The target is the copper chaperone PCu(A)C from Nocardioidaceae, or possibly one domain of it.

Target sequence: MKAVLLLADAAEVTNGKVSSLGAGWSVTATPTPPMALVAVIDVPWDQTNQKHQLVIELRDADGRAVSFQRGPEGQPLPALHVEAEFEVGRPPGVPAGTPMRHQLAIALAGGVPLAAGEKYEFHLTIDGEDMDSWLATFLVRP

Starting binder, a nanobody numbered sequentially along its chain: QVQLVETGGGLVQPGGSLRLSCTASGFDFSKNAMTWYRQAPGKQRELVAVIWNIPSATNYTDSVRGRFTISRDNTKNMVYLQMNSLKPEDTAVYYCNVWMSDSWGQGTQVTVSS

Predicted starting complex, target first:
Amino acid sequence: MKAVLLLADAAEVTNGKVSSLGAGWSVTATPTPPMALVAVIDVPWDQTNQKHQLVIELRDADGRAVSFQRGPEGQPLPALHVEAEFEVGRPPGVPAGTPMRHQLAIALAGGVPLAAGEKYEFHLTIDGEDMDSWLATFLVRP
Amino acid sequence: QVQLVETGGGLVQPGGSLRLSCTASGFDFSKNAMTWYRQAPGKQRELVAVIWNIPSATNYTDSVRGRFTISRDNTKNMVYLQMNSLKPEDTAVYYCNVWMSDSWGQGTQVTVSS
């Protein structure tokens, strides 16, 4: 598969298209402002009409999954670890061999307490496979 | 004000099933991740499951993976927890919440008799 993972200030998918504001940033604040993850995935024709699994996970500079501290009531906060199932079909009139596209936009509320001056990345895995070109890397301002 | 009302708890035998419901108000429900937590007597509140703004995007704590299913209905501002193959260690008060909220409902008691 081919994929792109981008960071945006806001995004949504409507009518099979991504709409985004402030896409493509690589520097942010802590605690984080509201943001969105945008994934665009090209599914090869021979992999259409079947279910696929994706995982998006926030990792630190050492490649470790990021653990948050506790919320205001001492509750553990959810990790930024997203699992989703997706499937793309074969619409009438589309020639065999045509890659089919899946899009998603994950809204992330603000307030994530990341370490100032540190680098992070969102890591995308599809069916257990990953690629360096699928990373979304960013710096949290000192 | 964030308001959260949990329902659907009860007494059930091991191996049984329950479906919890959460009615949420006071925030933009469809734009927020929603969570289920639980708290057993004498223990800290623990995360059970999260569902992101896209209903197909979820995660679970390892102890419930494959047995529990979180879901949401954005038209009704509701979050659900389908609990299957229940075990005595699932006995707890269950709470829903939204990211970084300091508001909690009363929860709903789930008791799995040994």

All structures and binding effects here are predicted by computation, and none has been measured.

Trial 1. Binder residue N59, in CDR2, rests against target H81. Is N59→H expected to increase affinity?

Prediction: No; little change is expected, and the starting design remains the running best. H59 keeps the contact and adds a hydrogen bond to target E83, while binder W99 loses touch with target V112. The gain and loss may cancel.

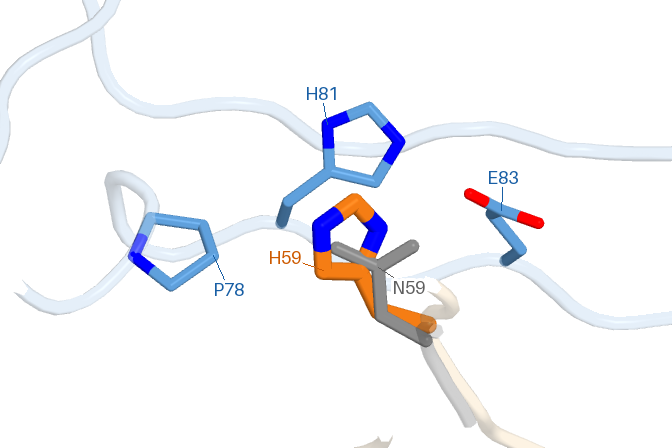
N59→H beside target P78, H81 and E83, with the old side chain gray, the new one orange and target residues blue. Here and below, any dashes link polar atoms that lie close in one sampled model; the text goes by what most predictions agree on, which may be fewer bonds.

Trial 2. Binder W52, in CDR2, covers target L80, V82, I106 and L108. In CDR3, W99 meets target P78, A109 and V112, and M100 meets L77. Would a variant with W52→Y, W99→F and M100→G bind less well than the running best?

Prediction: Yes, far less well, so the edits are dropped. Y52 gives up target L80 but hydrogen-bonds to the A79 backbone. F99 trades target V112 for L77, and G100 makes no lasting contact. Shrinking three side chains at once may remove too much hydrophobic surface, though no single edit can be blamed.

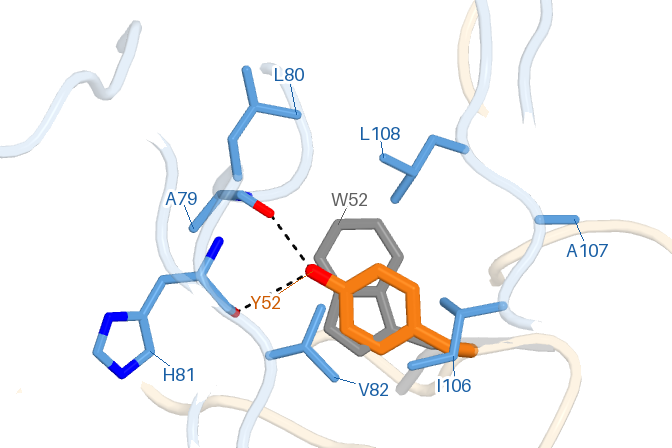
W52→Y among target A79, L80, V82, I106 and L108.

Trial 3. Near W52 and its hydrophobic patch, binder I54 lies against target L104 and I106. Do W52→Y and I54→D together leave predicted binding unchanged?

Prediction: No, binding goes up, and this becomes the running best. Y52 retains target V82, I106 and L108 and hydrogen-bonds to the H81 backbone, while D54 touches only L104. Tyrosine may suit a hydrophobic patch bordered by exposed backbone, but the two edits share the credit.

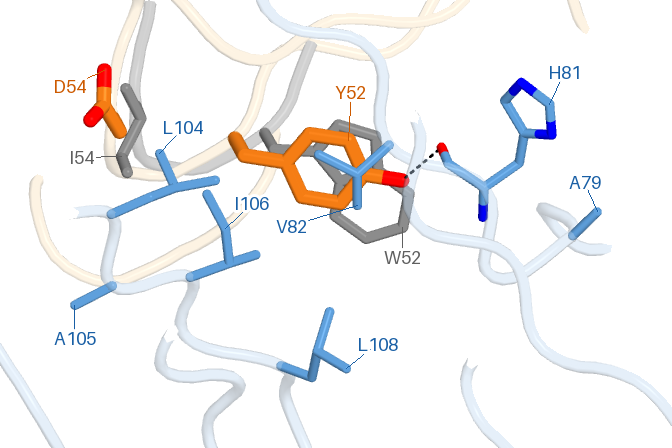
W52→Y and I54→D with target H81, V82, L104, I106 and L108.

Trial 4. Binder N53, in CDR2, hydrogen-bonds to the backbone of target A105 and A107 and touches I106 and A107. Binder W99 now sits on target P78, L80 and L108. How do N53→V and W99→L alter the predicted interaction?

Prediction: It is greatly diminished, and neither edit is kept. The variant cannot be placed reliably on the target. Valine lacks asparagine's hydrogen-bonding amide and leucine covers less surface than tryptophan, so either could be responsible.

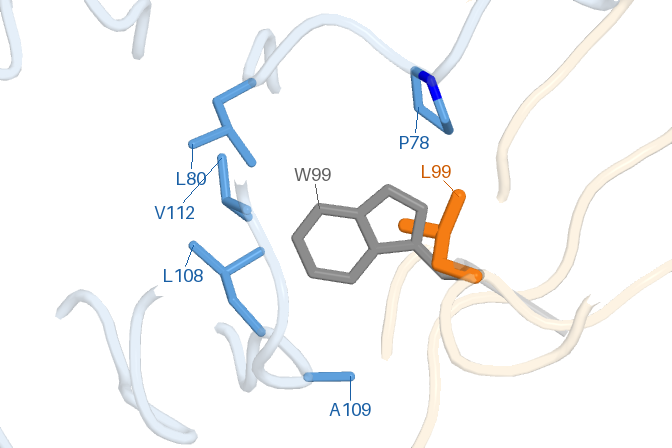
W99→L near target P78, L80 and L108, with the variant overlaid on the earlier design's pose.

Trial 5. Binder N53 still holds the backbone of target A105 and A107. Is N53→Y alone expected to increase affinity?

Prediction: No; a large decrease is expected, and N53 stays. Again no trustworthy binding arrangement emerges. A small amide can both donate and accept hydrogen bonds along a strand, a fit that a bulky ring probably cannot reproduce.

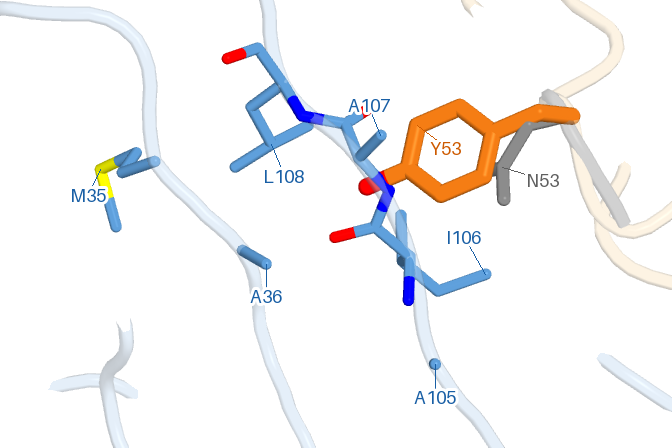
N53→Y near target A105, I106 and A107, with the variant overlaid on the earlier design's pose.

Trial 6. Binder T35, in CDR1, only grazes target P78, while Y52 bonds to the target's H81 backbone and covers V82, I106 and L108. Would a variant with T35→V and Y52→Q bind less well than the running best?

Prediction: Yes, much less well, and it is discarded. Its position on the target is uncertain. Removing the aromatic ring from the hydrophobic patch is a plausible cause, although T35→V may contribute.

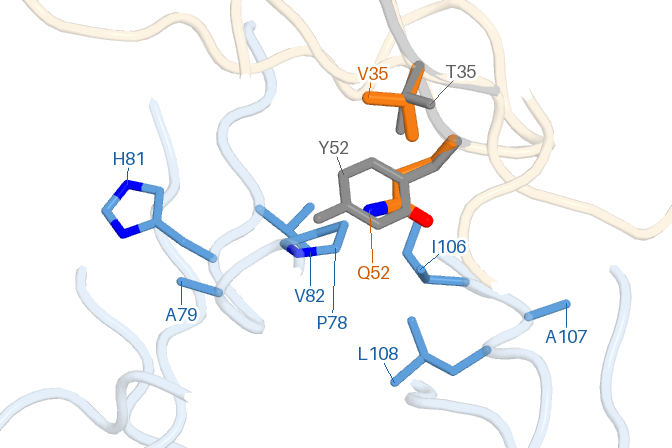
Y52→Q and T35→V near target P78, H81, V82, I106 and L108, with the variant overlaid on the earlier design's pose.

Trial 7. In CDR2, binder D54 touches target L104, T58 pairs backbone to backbone with target E83, and N59 touches target H81. Do D54→V, T58→W and N59→K leave predicted binding unchanged?

Prediction: No, binding goes down, so the running best stands. V54 adds target I106, W58 keeps the backbone bond and spreads over E83, A84 and E85, and K59 adds A79. Binder N53 loses target I106. The broader contact does not explain the decline.

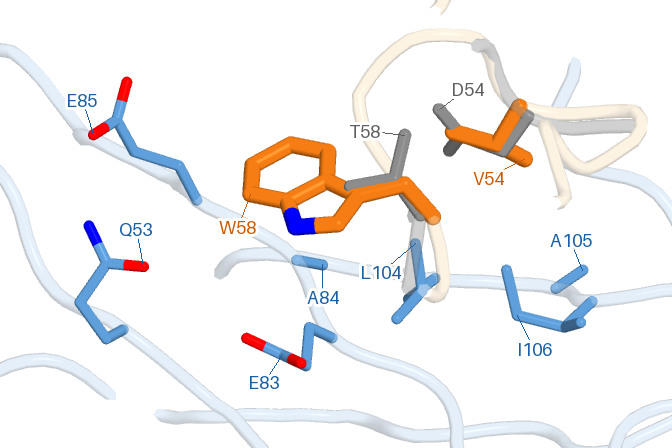
T58→W and D54→V with target E83, A84, E85, L104 and I106.

Trial 8. Binder N59 lies against target H81. How does N59→L alone alter the predicted interaction?

Prediction: It is diminished, and N59 is retained. L59 still touches target H81, so the contacts reveal little. Since histidine is tolerated here, this spot near target H81 and E83 may prefer a compact polar side chain.

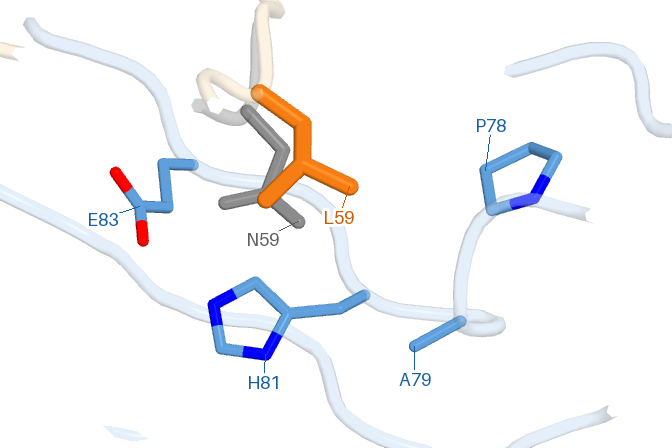
N59→L beside target P78, A79, H81 and E83.

Trial 9. Binder T58 meets target E83 through a hydrogen bond between their backbones. Is T58→H expected to increase affinity?

Prediction: Yes, an increase is expected, giving a new running best. H58 preserves that bond and also leans against target E83, while the backbone of binder M100 gains a hydrogen bond to target R70. A polar ring may be a good neighbor for the acidic glutamate.

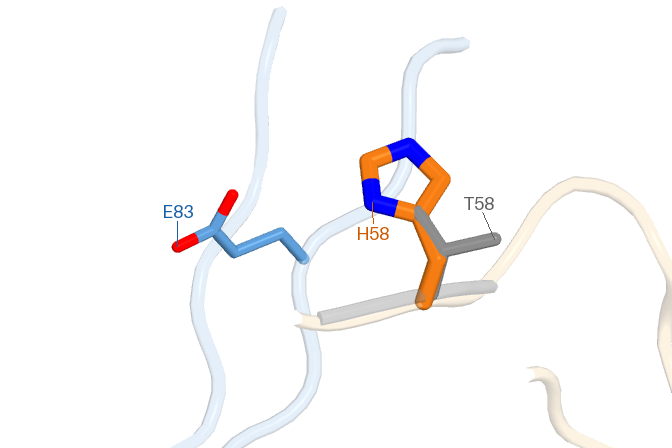
T58→H beside target E83.

Trial 10. Binder N53 bonds to the backbone of target A105 and A107. Nearby, binder S56 brushes target E83, A84 and E85, and binder A57 brushes V82, E83, A84 and I106. Would a variant with N53→W, S56→W and A57→R bind less well than the running best?

Prediction: Yes, far less well, and all three edits are dropped. The binder sits differently, with W53 on target S67, F68, Q69 and R70, and neither W56 nor R57 in stable contact. Losing the N53 hydrogen bonds is a likely cause, and the added bulk may also crowd the loop.

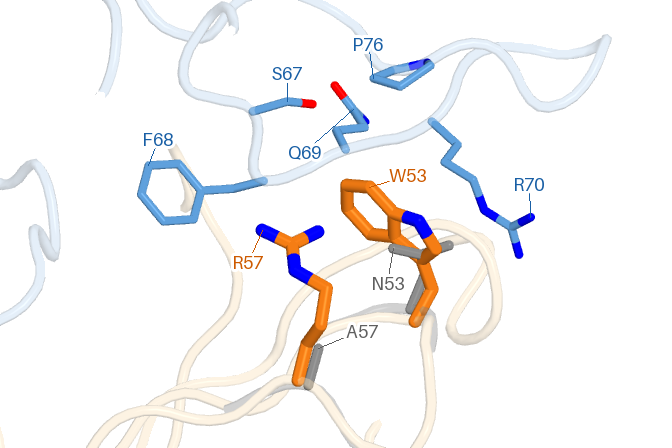
N53→W and A57→R with target S67, F68, Q69 and R70, the old binder overlaid on the new pose.

Trial 11. Binder S56 makes only glancing contact with target E83, A84 and E85. Does S56→L leave predicted binding unchanged?

Prediction: Yes, essentially unchanged, and the running best keeps S56. L56 skims the same residues. This position probably lies too far toward the rim for leucine to bury much surface.

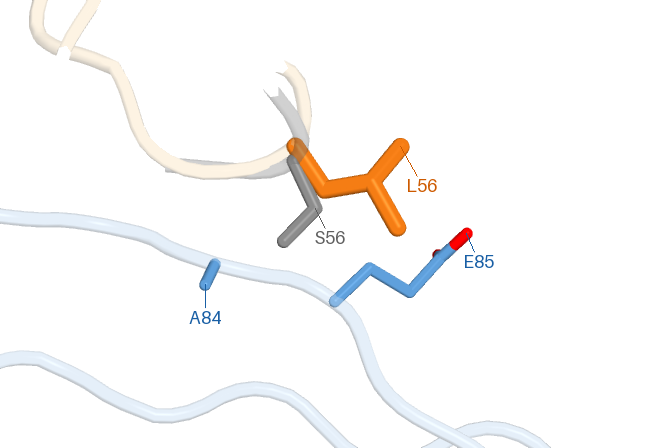
S56→L near target A84 and E85.

Trial 12. Binder A33, in CDR1, has no persistent target contact. Binder W99 covers target P78, L80, L108 and A109, while M100 touches target L77 and V112 and bonds through its backbone to R70. How do A33→G, W99→Y and M100→G alter the predicted interaction?

Prediction: It is enhanced, and all three edits enter the running best. Y99 lies against target P78, A79, L108 and A109 and hydrogen-bonds to the backbone of A79 and A109. G33 stays clear of the target, and G100 hardly reaches it. In the binder framework, Q44 gains a hydrogen bond to target R70 and Y37 packs against P76, while L47 leaves P78. Binder N53 loses some packing but keeps its hydrogen bonds.

Trial 2 also contains G100, but with phenylalanine at 99. Tyrosine's hydroxyl may therefore matter, although the designs differ elsewhere too.

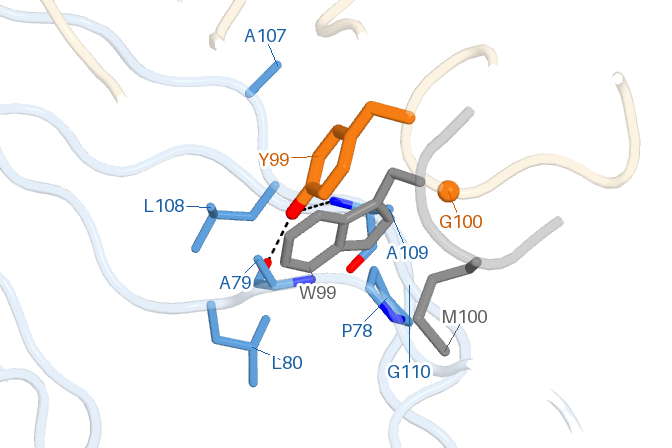
W99→Y and M100→G with target P78, A79, L80, L108 and A109.

Trial 13. Binder V50, in CDR2, now rests on target A79. Is V50→Y expected to increase affinity?

Prediction: No; a large decrease is expected, and V50 stays. Y50 still touches target A79, but binder Y99 loses its packing and hydrogen bond there, along with target L108, and picks up L77. Binder Y52 gains a bond to the target's A79 backbone. The larger ring probably pushes Y99 out of place.

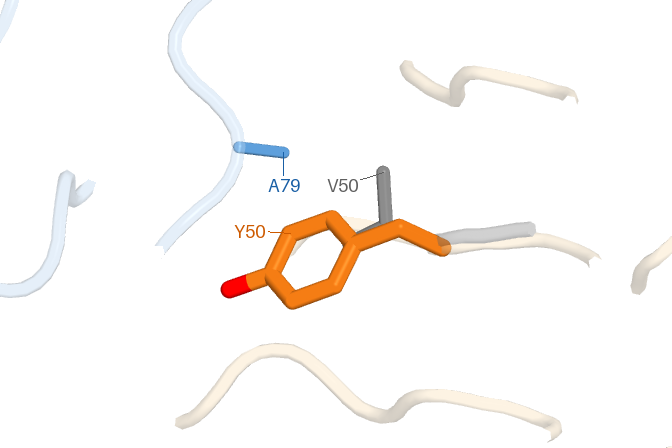
V50→Y beside target A79.

Trial 14. Binder H58 packs and pairs with target E83, while Y99 covers target P78, A79, L108 and A109 and bonds to the backbone of both alanines. Would a variant with H58→T and Y99→W bind less well than the running best?

Prediction: Yes, far less well, so both reversions are dropped. T58 keeps only the backbone bond. W99 trades target A79 for L80 and makes neither hydrogen bond, though binder Y52 gains one to A79. Both edits probably cost something, in unknown shares.

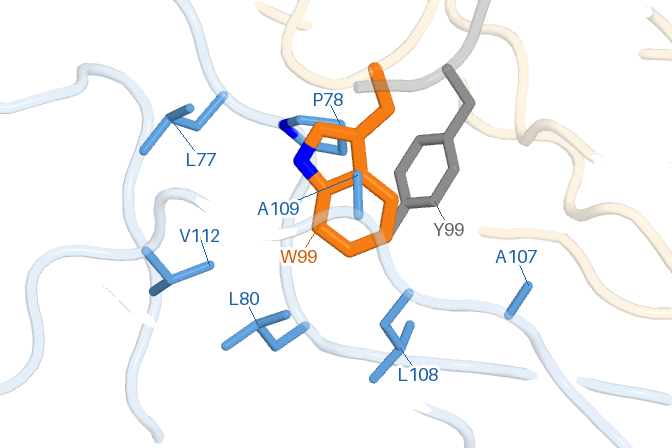
Y99→W among target P78, L80, L108 and A109.

Trial 15. Binder Y99 combines packing with hydrogen bonds to the backbone of target A79 and A109. Does Y99→M alone leave predicted binding unchanged?

Prediction: No, binding goes down, and Y99 is kept. M99 touches only target P78 and A109 and forms neither bond. Binder A57 also loses target I106, while N53 regains packing on A107. This suggests that the pocket rewards tyrosine's ring and polar tip over a flexible hydrophobic chain.

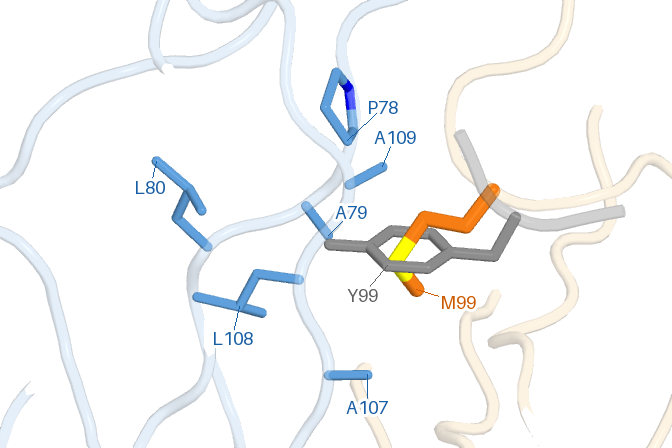
Y99→M among target P78, A79, L108 and A109.

The overall best is the design from trial 12, carrying A33→G, W52→Y, I54→D, T58→H, W99→Y and M100→G. It is predicted to bind far better than the starting design, with a confidently modelled interface.

Final sequence: QVQLVETGGGLVQPGGSLRLSCTASGFDFSKNGMTWYRQAPGKQRELVAVIYNDPSAHNYTDSVRGRFTISRDNTKNMVYLQMNSLKPEDTAVYYCNVYGSDSWGQGTQVTVSS

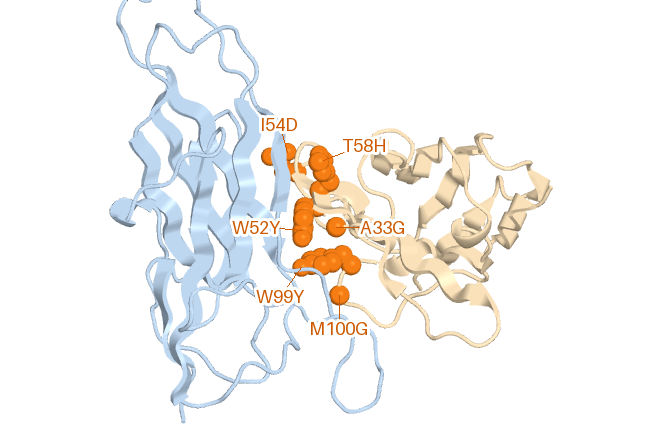
The final complex, with the target pale blue, the binder pale orange and side chains that differ from the start as orange spheres.

Against this target, the predictions favor a binder that covers hydrophobic side chains while hydrogen-bonding to the neighboring backbone. Tyrosine does both at binder position 52, over target V82, I106 and L108, and at 99, between A79 and A109. Asparagine at 53 holds the strand at target A105 and A107, and every variant that replaces it fares far worse. Histidine at 58 suits target E83, which also forms a salt bridge with binder R65. Binder framework residues Y37, Q44, R45 and W104 add support at target R70, P76 and L77.

The predictions also favor a small side chain at binder position 50 and a compact polar one at 59, while leucine at 56 adds nothing. D54, G33 and G100 are compatible with the best design, but their individual value is untested. The changes to avoid are adding bulk at 50 or 53, putting leucine at 59, and giving up the aromatic ring at 52 or 99.